# Substitutions in a nanobody designed against a GntR family regulator

The target was a GntR family transcriptional regulator from Lacticaseibacillus, or possibly one domain of it: MELTVDFASTVPIYTQIRNAVIQAIADGRLKSSEVLPSVRALGSALGVNYHTVNKAYTQLADEGFITMRRGLGAMVAEQLPAVDPHFEAEVVPQMKALFTEAKVRTVDRQTLVALIDQVYDEGWHH

The starting binder was a 126-residue nanobody: QVQLQESGGGLVQAGGSLRLSCAASGGTRSILAMAWFRQAPGKAREFAAGIWSDDGSTDYEDSVKGRFTISRDNAKNTMYLQMNSLKPEDTAVYYCAASRLFDDLPLSSLEYYDYWGKGTQVTVSS

The predicted pose of the binder on its target:
């Protein structure tokens, strides 16, 4: 698994790592039950403090995307999280807020649909 | 932030028993392991007992094996150390420790634990 981070971005590094792992899962680059690099190994590879990587892994574990397997390390959850009351209560309103801002900024529907298609049909980087 | 609070220390005669408690709060869902370390006057902090959160398996330092029992009540986020057949050499400050690190280190490794309590004094008189 190959990840990159953008040190110039305003997005926190741990959020970039979290999003990159989710994207790798969505792209099939990380499969269910696949072992992730240790926080120290990934921190070294990315040039970031391993506590920052651990913050991302902790968040991914809290959200159900990864688990810790003793003797193997962090791994993609065998059963990935589904739509649930948390997703409906917390994630859907955030998506609606982003779409509402896009609507006010006169982004047309076709542009938003194209972005959705890109996520579902192809890997999304960045 | 995980916060740890020890209790149950005190003065006891050799051959006696004490039960230490460590209450965990703040971000406890992702705790992967907990342990007791102890520090006698003029000595380094050393491992006494540890327990994994996933399957409850334990490890003990040789000098306490058979006399100390570590356990955890996950519903209360509380770890216990039952100390029986206490000896004067068990006199130490006992520290509760917890790990949320997604690294494959043994329970006995001091570096594995990123959260520490303030400690509780155990004094065993002869």
């Amino acid at each position: 698994m190959e990840l990159t981070v953008d040190f110039a971005s305003t997005v926190p590094i741990y959020t970039q790592i979290r999003n990159a792992v989710i994207q790798a899962i969505a792209d099939g680059r990380l499969k269910s039950s696949e072992v992730l690099p240790s926080v120290r190994a990934l921190g070294s590879a990315l040039g970031v403090n391993y506590h920052t990587v651990n913050k991302a892994y902790t968040q991914l574990a809290d959200e159900g995307f990864i688990t810790m397997r003793r003797g193997l390390g962090a791994m993609v959850a065998e059963q990935l999280p589904a739509v649930d009351p948390h997703f409906e209560a917390e994630v859907v309103p955030q998506m609606k807020a982003l779409f509402t801002e896009a609507k006010v900024r006169t982004v047309d529907r076709q542009t938003l649909v194209a972005l959705i298609d890109q996520v579902y049909d192809e890997g999304w980087h960045h | 932030q995980v916060q740890l609070q020890e209790s149950g220390g005190g003065l006891v005669q050799a051959g006696g028993s004490l039960r230490l408690s460590c209450a965990a709060s703040g971000g406890t869902r992702s705790i992967l392991a907990m342990a007791w370390f102890r520090q006698a006057p003029g000595k380094a902090r050393e491992f006494a007992a540890g327990i994994w959160s996933d399957d409850g398996s334990t490890d003990y330092e040789d000098s306490v094996k058979g006399r100390f029992t570590i356990s955890r009540d996950n519903a209360k986020n509380t770890m216990y150390l039952q100390m029986n057949s206490l000896k004067p050499e068990d006199t130490a400050v006992y520290y509760c420790a917890a790990s949320r690190l997604f690294d494959d280190l043994p329970l006995s490794s001091l570096e594995y634990y990123d959260y520490w309590g303030k400690g509780t004094q155990v004094t065993v008189s002869s």

The site spanned a helical region of the target, including Val39, Arg40 and residues from Tyr50 to Glu63, and a strand-and-loop segment from Gly64 to Ala74. In the starting model, the nanobody's third binding loop (CDR3) lay against both, while CDR2 met target Arg70. Residues are numbered sequentially along each chain, not by an antibody scheme.

Every structure and outcome described here was computed, and none was measured. Each mutant was compared with the parent sequence, meaning the best design up to that point.

1. Leu32 to Tyr in CDR1 was combined with Leu105 to Glu in CDR3. The leucines had only grazed target Met68 and Arg40, respectively. The predicted effect was negative, and the parent sequence was kept. The mutant could not be placed reliably on the target, a result that the marginal original contacts did not explain.

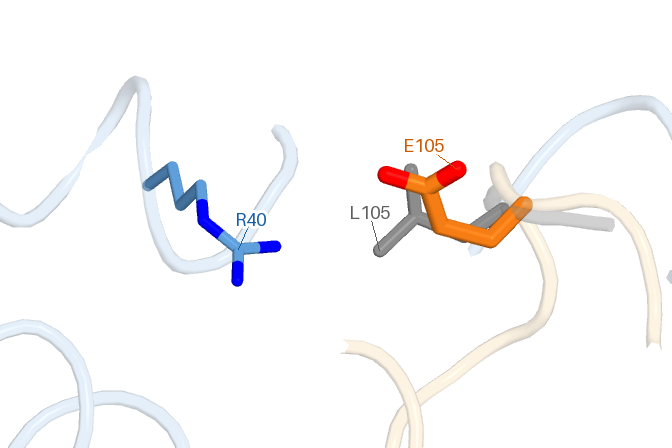
Leu105 to Glu near target Arg40, with the mutant laid onto the parent's pose, the old side chain in gray, the new one in orange and the target in blue. In every panel, a dashed line is a polar contact in that particular model; the text goes by what most predictions agree on, which may be fewer bonds.

2. Phe102 to Glu altered a CDR3 residue that rested against target Tyr57, Thr58, Ala61, Met68 and Ala74, with its backbone hydrogen-bonded to target Asn54. This substitution had a negative predicted effect and was dropped. No dependable binding arrangement emerged, probably because a charged carboxylate is a poor replacement for an aromatic ring on a largely nonpolar patch.

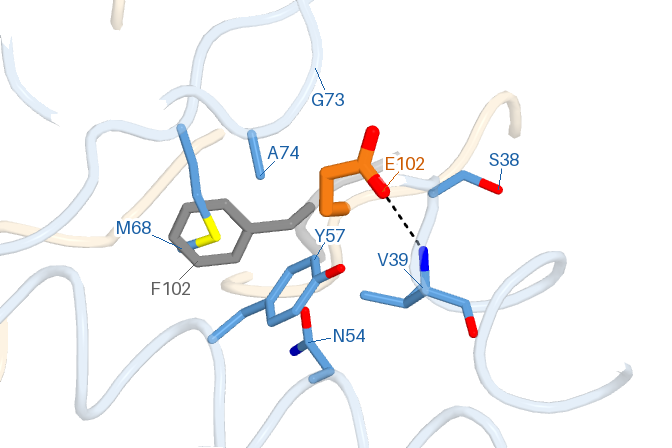
Phe102 to Glu among target Val39, Asn54, Tyr57, Met68 and Ala74.

3. Arg29 to Asn was paired with Phe102 to Ile. Arg29, in CDR1, had no consistent partner, whereas Phe102 covered the patch around target Tyr57 and Met68. The predicted effect was negative, so neither was retained. The model gave no trustworthy complex. Isoleucine is hydrophobic but may have been too small to replace the ring, although its effect was not separated from that of Asn29.

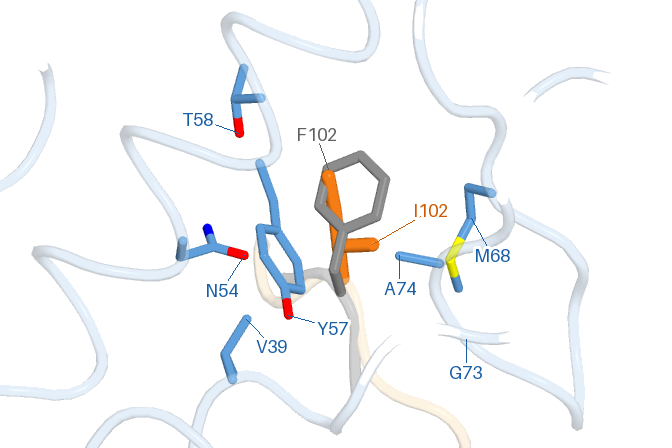
Phe102 to Ile with target Asn54, Tyr57, Thr58, Met68 and Ala74.

4. Trp52 to Glu and Leu101 to Thr were made together. Trp52, in CDR2, had lain against target Arg70, and Leu101, in CDR3, against target Tyr50 and Asn54. The pair was discarded after a negative predicted effect. The nanobody's position became uncertain, plausibly because smaller, polar side chains offered less surface for packing at one or both places.

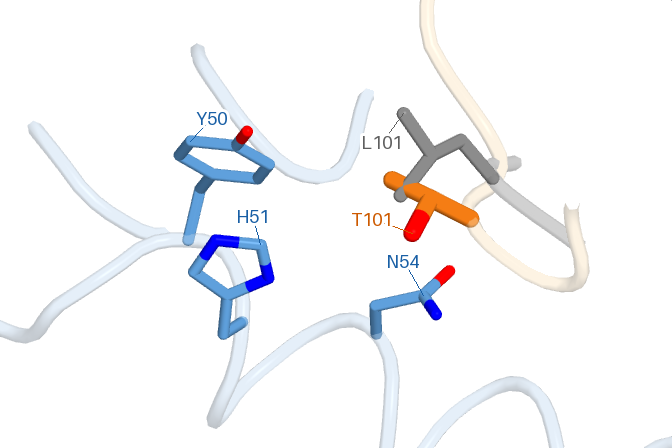
Leu101 to Thr beside target Tyr50, His51 and Asn54.

5. Leu32 to Ile accompanied Asp103 to Glu. Leu32 had brushed target Met68, while Asp103, in CDR3, had formed a salt bridge with target Arg40 and a hydrogen bond to the backbone of target Val39. The predicted effect was positive, and this mutant became the parent sequence. Ile32 sat more fully against Met68, and Glu103 gave up the Val39 bond but lay along Arg40 while keeping the salt bridge. Elsewhere, binder Ser30 gained contact with target Thr58 and a backbone hydrogen bond to target Asp62, and binder Asp54 bonded to the backbone of target Arg70. The longer acid may have let the loops settle differently, though this comparison could not divide the credit.

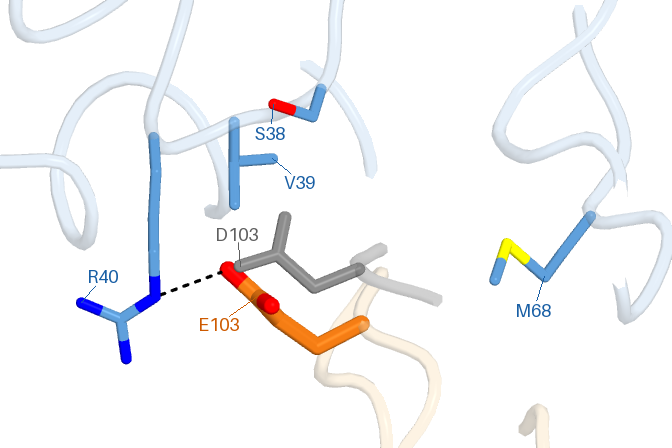
Asp103 to Glu with target Ser38, Val39, Arg40 and Met68.

6. Leu101 to Tyr replaced a side chain that now made only light contact with target Tyr50 and Asn54. The predicted effect was strongly negative, and leucine stayed. No reliable placement was found, suggesting that the space beside these helical residues did not readily accept a long, rigid ring bearing a hydroxyl.

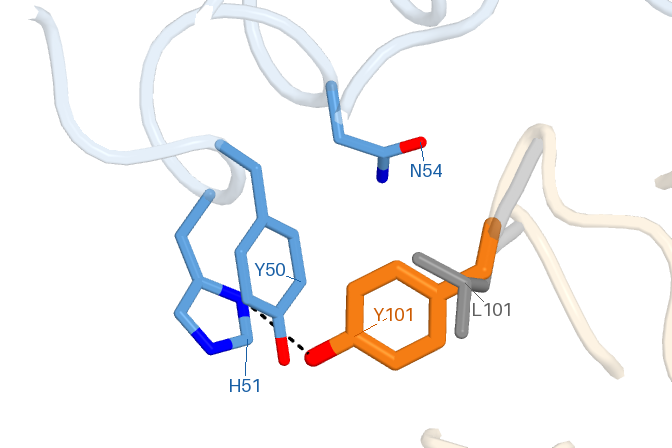
Leu101 to Tyr next to target Tyr50, His51 and Asn54.

7. Ser30 to Trp was combined with Glu103 to Val. Ser30, in CDR1, had touched target Thr58 and bonded to target Asp62 through both backbone and side chain, while Glu103 had paired with target Arg40. A strongly negative predicted effect ruled the mutant out. Its contacts could not be assigned with confidence. Valine cannot form a salt bridge, and tryptophan puts a bulky ring in place of a small hydroxyl, so either could have been responsible.

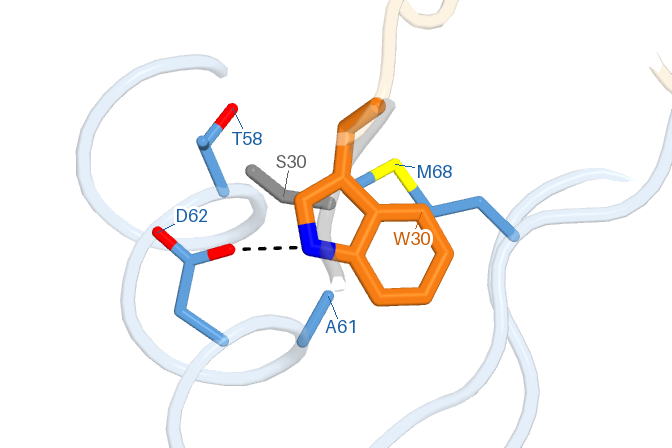
Ser30 to Trp near target Thr58, Ala61, Asp62 and Met68.

8. Glu103 to Asp restored the starting residue while leaving Ile32 in place. The glutamate had both leaned on target Arg40 and paired with its charge. The predicted effect was strongly negative, and Glu103 was kept. The complex was no longer well defined, although the charge was unchanged. Aspartate had reached Arg40 in the starting design, so the extra methylene group appeared to matter for the wider fit, at least alongside Ile32.

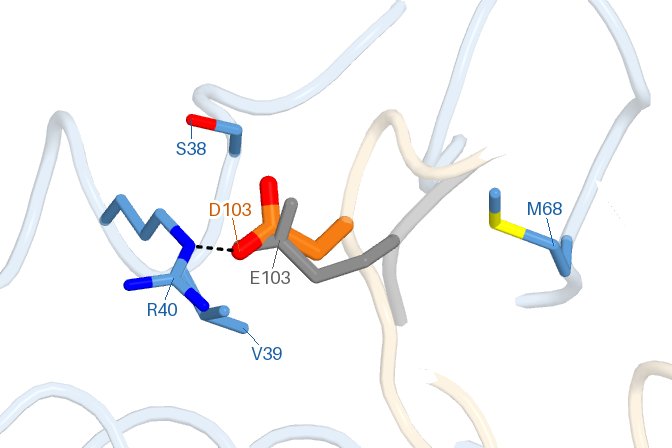
Glu103 to Asp with target Ser38, Val39, Arg40 and Met68.

9. Leu101 to Pro and Phe102 to Ile changed adjacent residues. Leu101 had skimmed target Tyr50 and Asn54, and Phe102 in this parent lay against target Tyr57, Ile66, Met68 and Ala74. Together they had a strongly negative predicted effect and were rejected. No credible bound structure resulted. Proline may have distorted the backbone through which residue 102 bonded to Asn54, and loss of the ring may also have contributed.

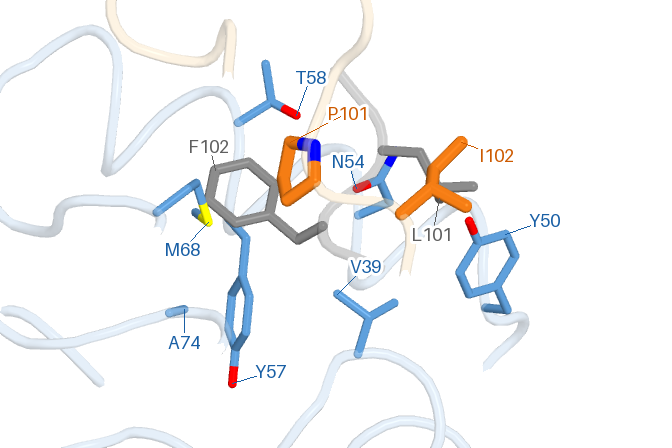
Leu101 to Pro and Phe102 to Ile among target Tyr50, Asn54, Tyr57, Met68 and Ala74.

10. Ser30 to Trp was paired with Phe102 to Thr. The serine had engaged target Thr58 and Asp62, and the phenylalanine the patch around target Tyr57 and Met68. The predicted effect was negative, leaving the parent sequence unchanged. The nanobody's orientation was unresolved. Crowding at position 30 and poor nonpolar coverage at position 102 were both possible causes.

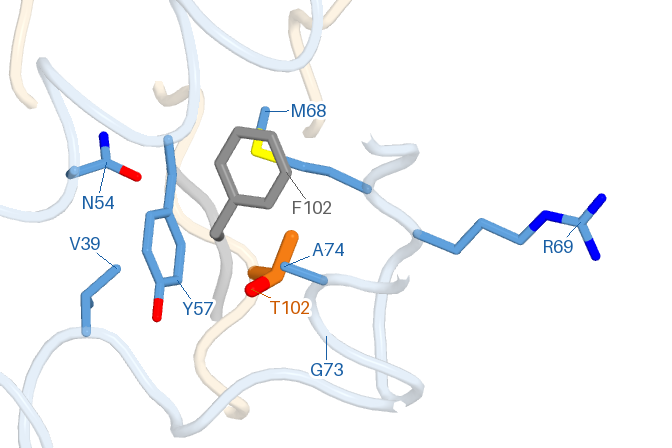
Phe102 to Thr with target Val39, Asn54, Tyr57, Met68 and Ala74.

11. Asp54 to Glu and Ser57 to Asn were introduced in the binder's CDR2. Both original residues had hydrogen-bonded to target Arg70, the aspartate to its backbone. With a positive predicted effect, the mutant became the parent sequence. Binder Glu54 now formed a salt bridge with target Arg69, and binder Asn57 rested against Arg70, while binder Arg29 lost a hydrogen bond to the backbone of target Asp62. Longer side chains may have suited this basic stretch better, but neither substitution was tested alone.

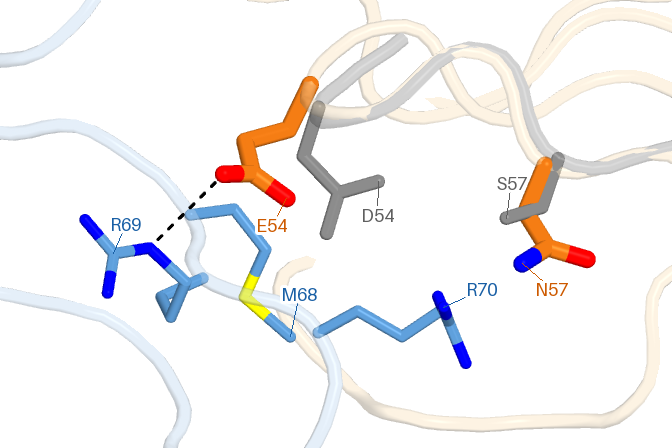
Asp54 to Glu and Ser57 to Asn beside target Met68, Arg69 and Arg70.

12. Arg29 to Ser was made with Leu101 to Phe. Arg29 had lain against target Asp62, and Leu101 against target Tyr50. The predicted effect was negative, and both were set aside. Phe101 reached target Val39, Tyr50 and Asn54, but Ser29 scarcely met Asp62, and binder Ser30 lost its contact with target Thr58 and its backbone bond to Asp62. The loosening of CDR1, which either substitution could have caused, seemed to outweigh the ring's broader contact.

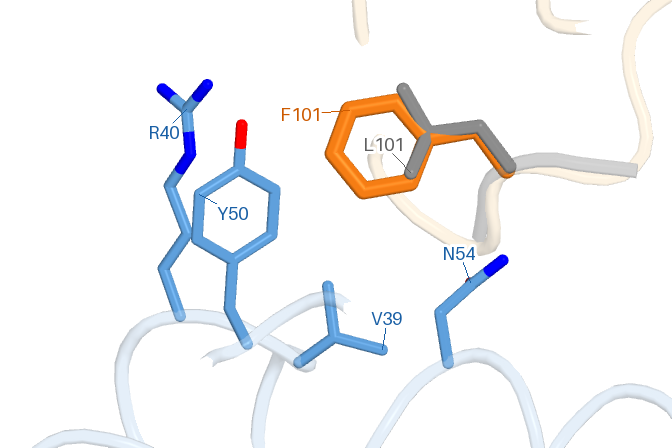
Leu101 to Phe among target Val39, Arg40, Tyr50 and Asn54.

13. Ile32 to Val accompanied Asp104 to Ser. Ile32 had sat against target Met68, and Asp104, in CDR3, had bonded to the backbone of target Gly71. The predicted effect was roughly neutral, so the parent sequence stood. Val32 preserved the Met68 contact, Ser104 only brushed Met68 and Gly71, and binder Glu54 gained contact with Met68. The lost hydrogen bond was perhaps of modest value, or was offset by the new packing.

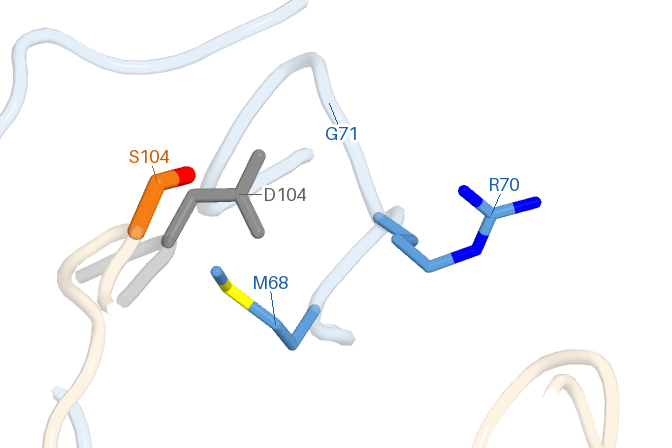
Asp104 to Ser near target Met68, Arg70 and Gly71.

14. Trp52 to Glu was combined with Phe102 to Ser. Trp52 had flanked target Arg70, and Phe102 had covered target Tyr57, Thr58, Ala61, Met68 and Ala74. The predicted effect proved strongly negative, and neither was carried forward. The model settled on no convincing complex. Loss of aromatic packing was the likely reason, and a potential charge partner for Arg70 evidently did not compensate.

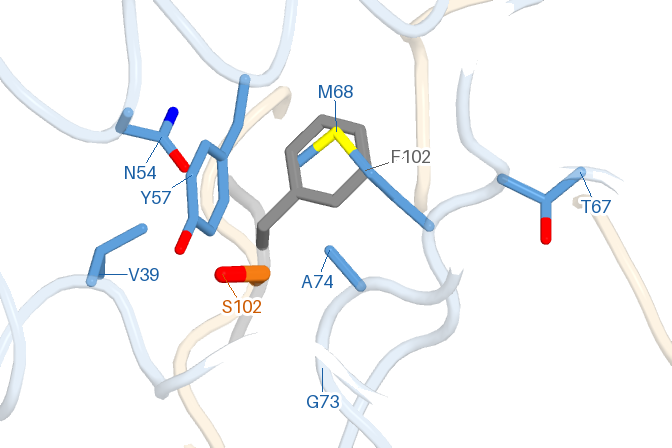
Phe102 to Ser with target Val39, Asn54, Tyr57, Met68 and Ala74.

15. Asp104 to Glu lengthened the acid that bonded to the backbone of target Gly71. Its predicted effect was positive, and it was adopted. Glu104 kept that bond and also lay against target Arg70. The added methylene group probably supplied the reach to do both while keeping a negative charge near the basic loop.

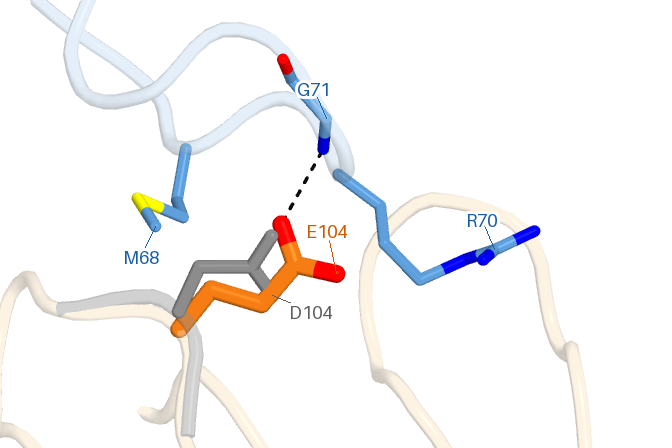
Asp104 to Glu beside target Met68, Arg70 and Gly71.

The best design overall was mutant 15: QVQLQESGGGLVQAGGSLRLSCAASGGTRSIIAMAWFRQAPGKAREFAAGIWSEDGNTDYEDSVKGRFTISRDNAKNTMYLQMNSLKPEDTAVYYCAASRLFEELPLSSLEYYDYWGKGTQVTVSS

It carried Leu32 to Ile, Asp54 to Glu, Ser57 to Asn, Asp103 to Glu and Asp104 to Glu. Relative to the start, the combined predicted effect was strongly positive, although the interface was modelled with only moderate confidence.

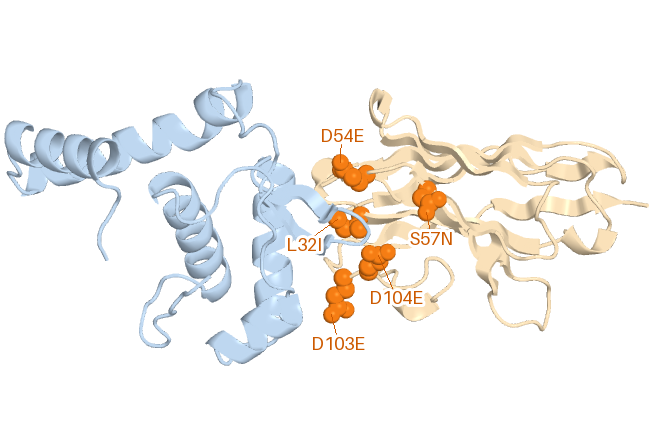
The final complex, with the target in pale blue, the nanobody in pale orange and the side chains that differ from the start as orange spheres.

The predictions favored an interface built around binder Phe102, with its ring on target Tyr57, Thr58, Ala61 and Met68, and with the backbones of binder Arg100 and Phe102 bonded to target Asn54. Beside it, they favored leucine at position 101 against target Tyr50, and glutamate over aspartate at position 103, facing target Arg40, and position 104, facing target Arg70 and Gly71.

In CDR1, the favored arrangement had a small, hydrogen-bonding Ser30 at target Asp62, which binder Arg29 and Arg100 also engaged, and a branched aliphatic residue, isoleucine or apparently valine, at position 32 against target Met68. In CDR2, Trp52, Asp55 and Asn57 gave target Arg70 aromatic, acidic and polar neighbors. Binder Glu54 was less clearly important, since its salt bridge with target Arg69 was absent from the final model.

The predictions argued against an acid at binder position 102, tyrosine at 101 and shortening Glu103. Every other replacement tried at 101 or 102 also fared worse, as did replacing Arg29 or Trp52 or putting tryptophan at position 30, but these were tested only in pairs and gave weaker grounds for avoidance.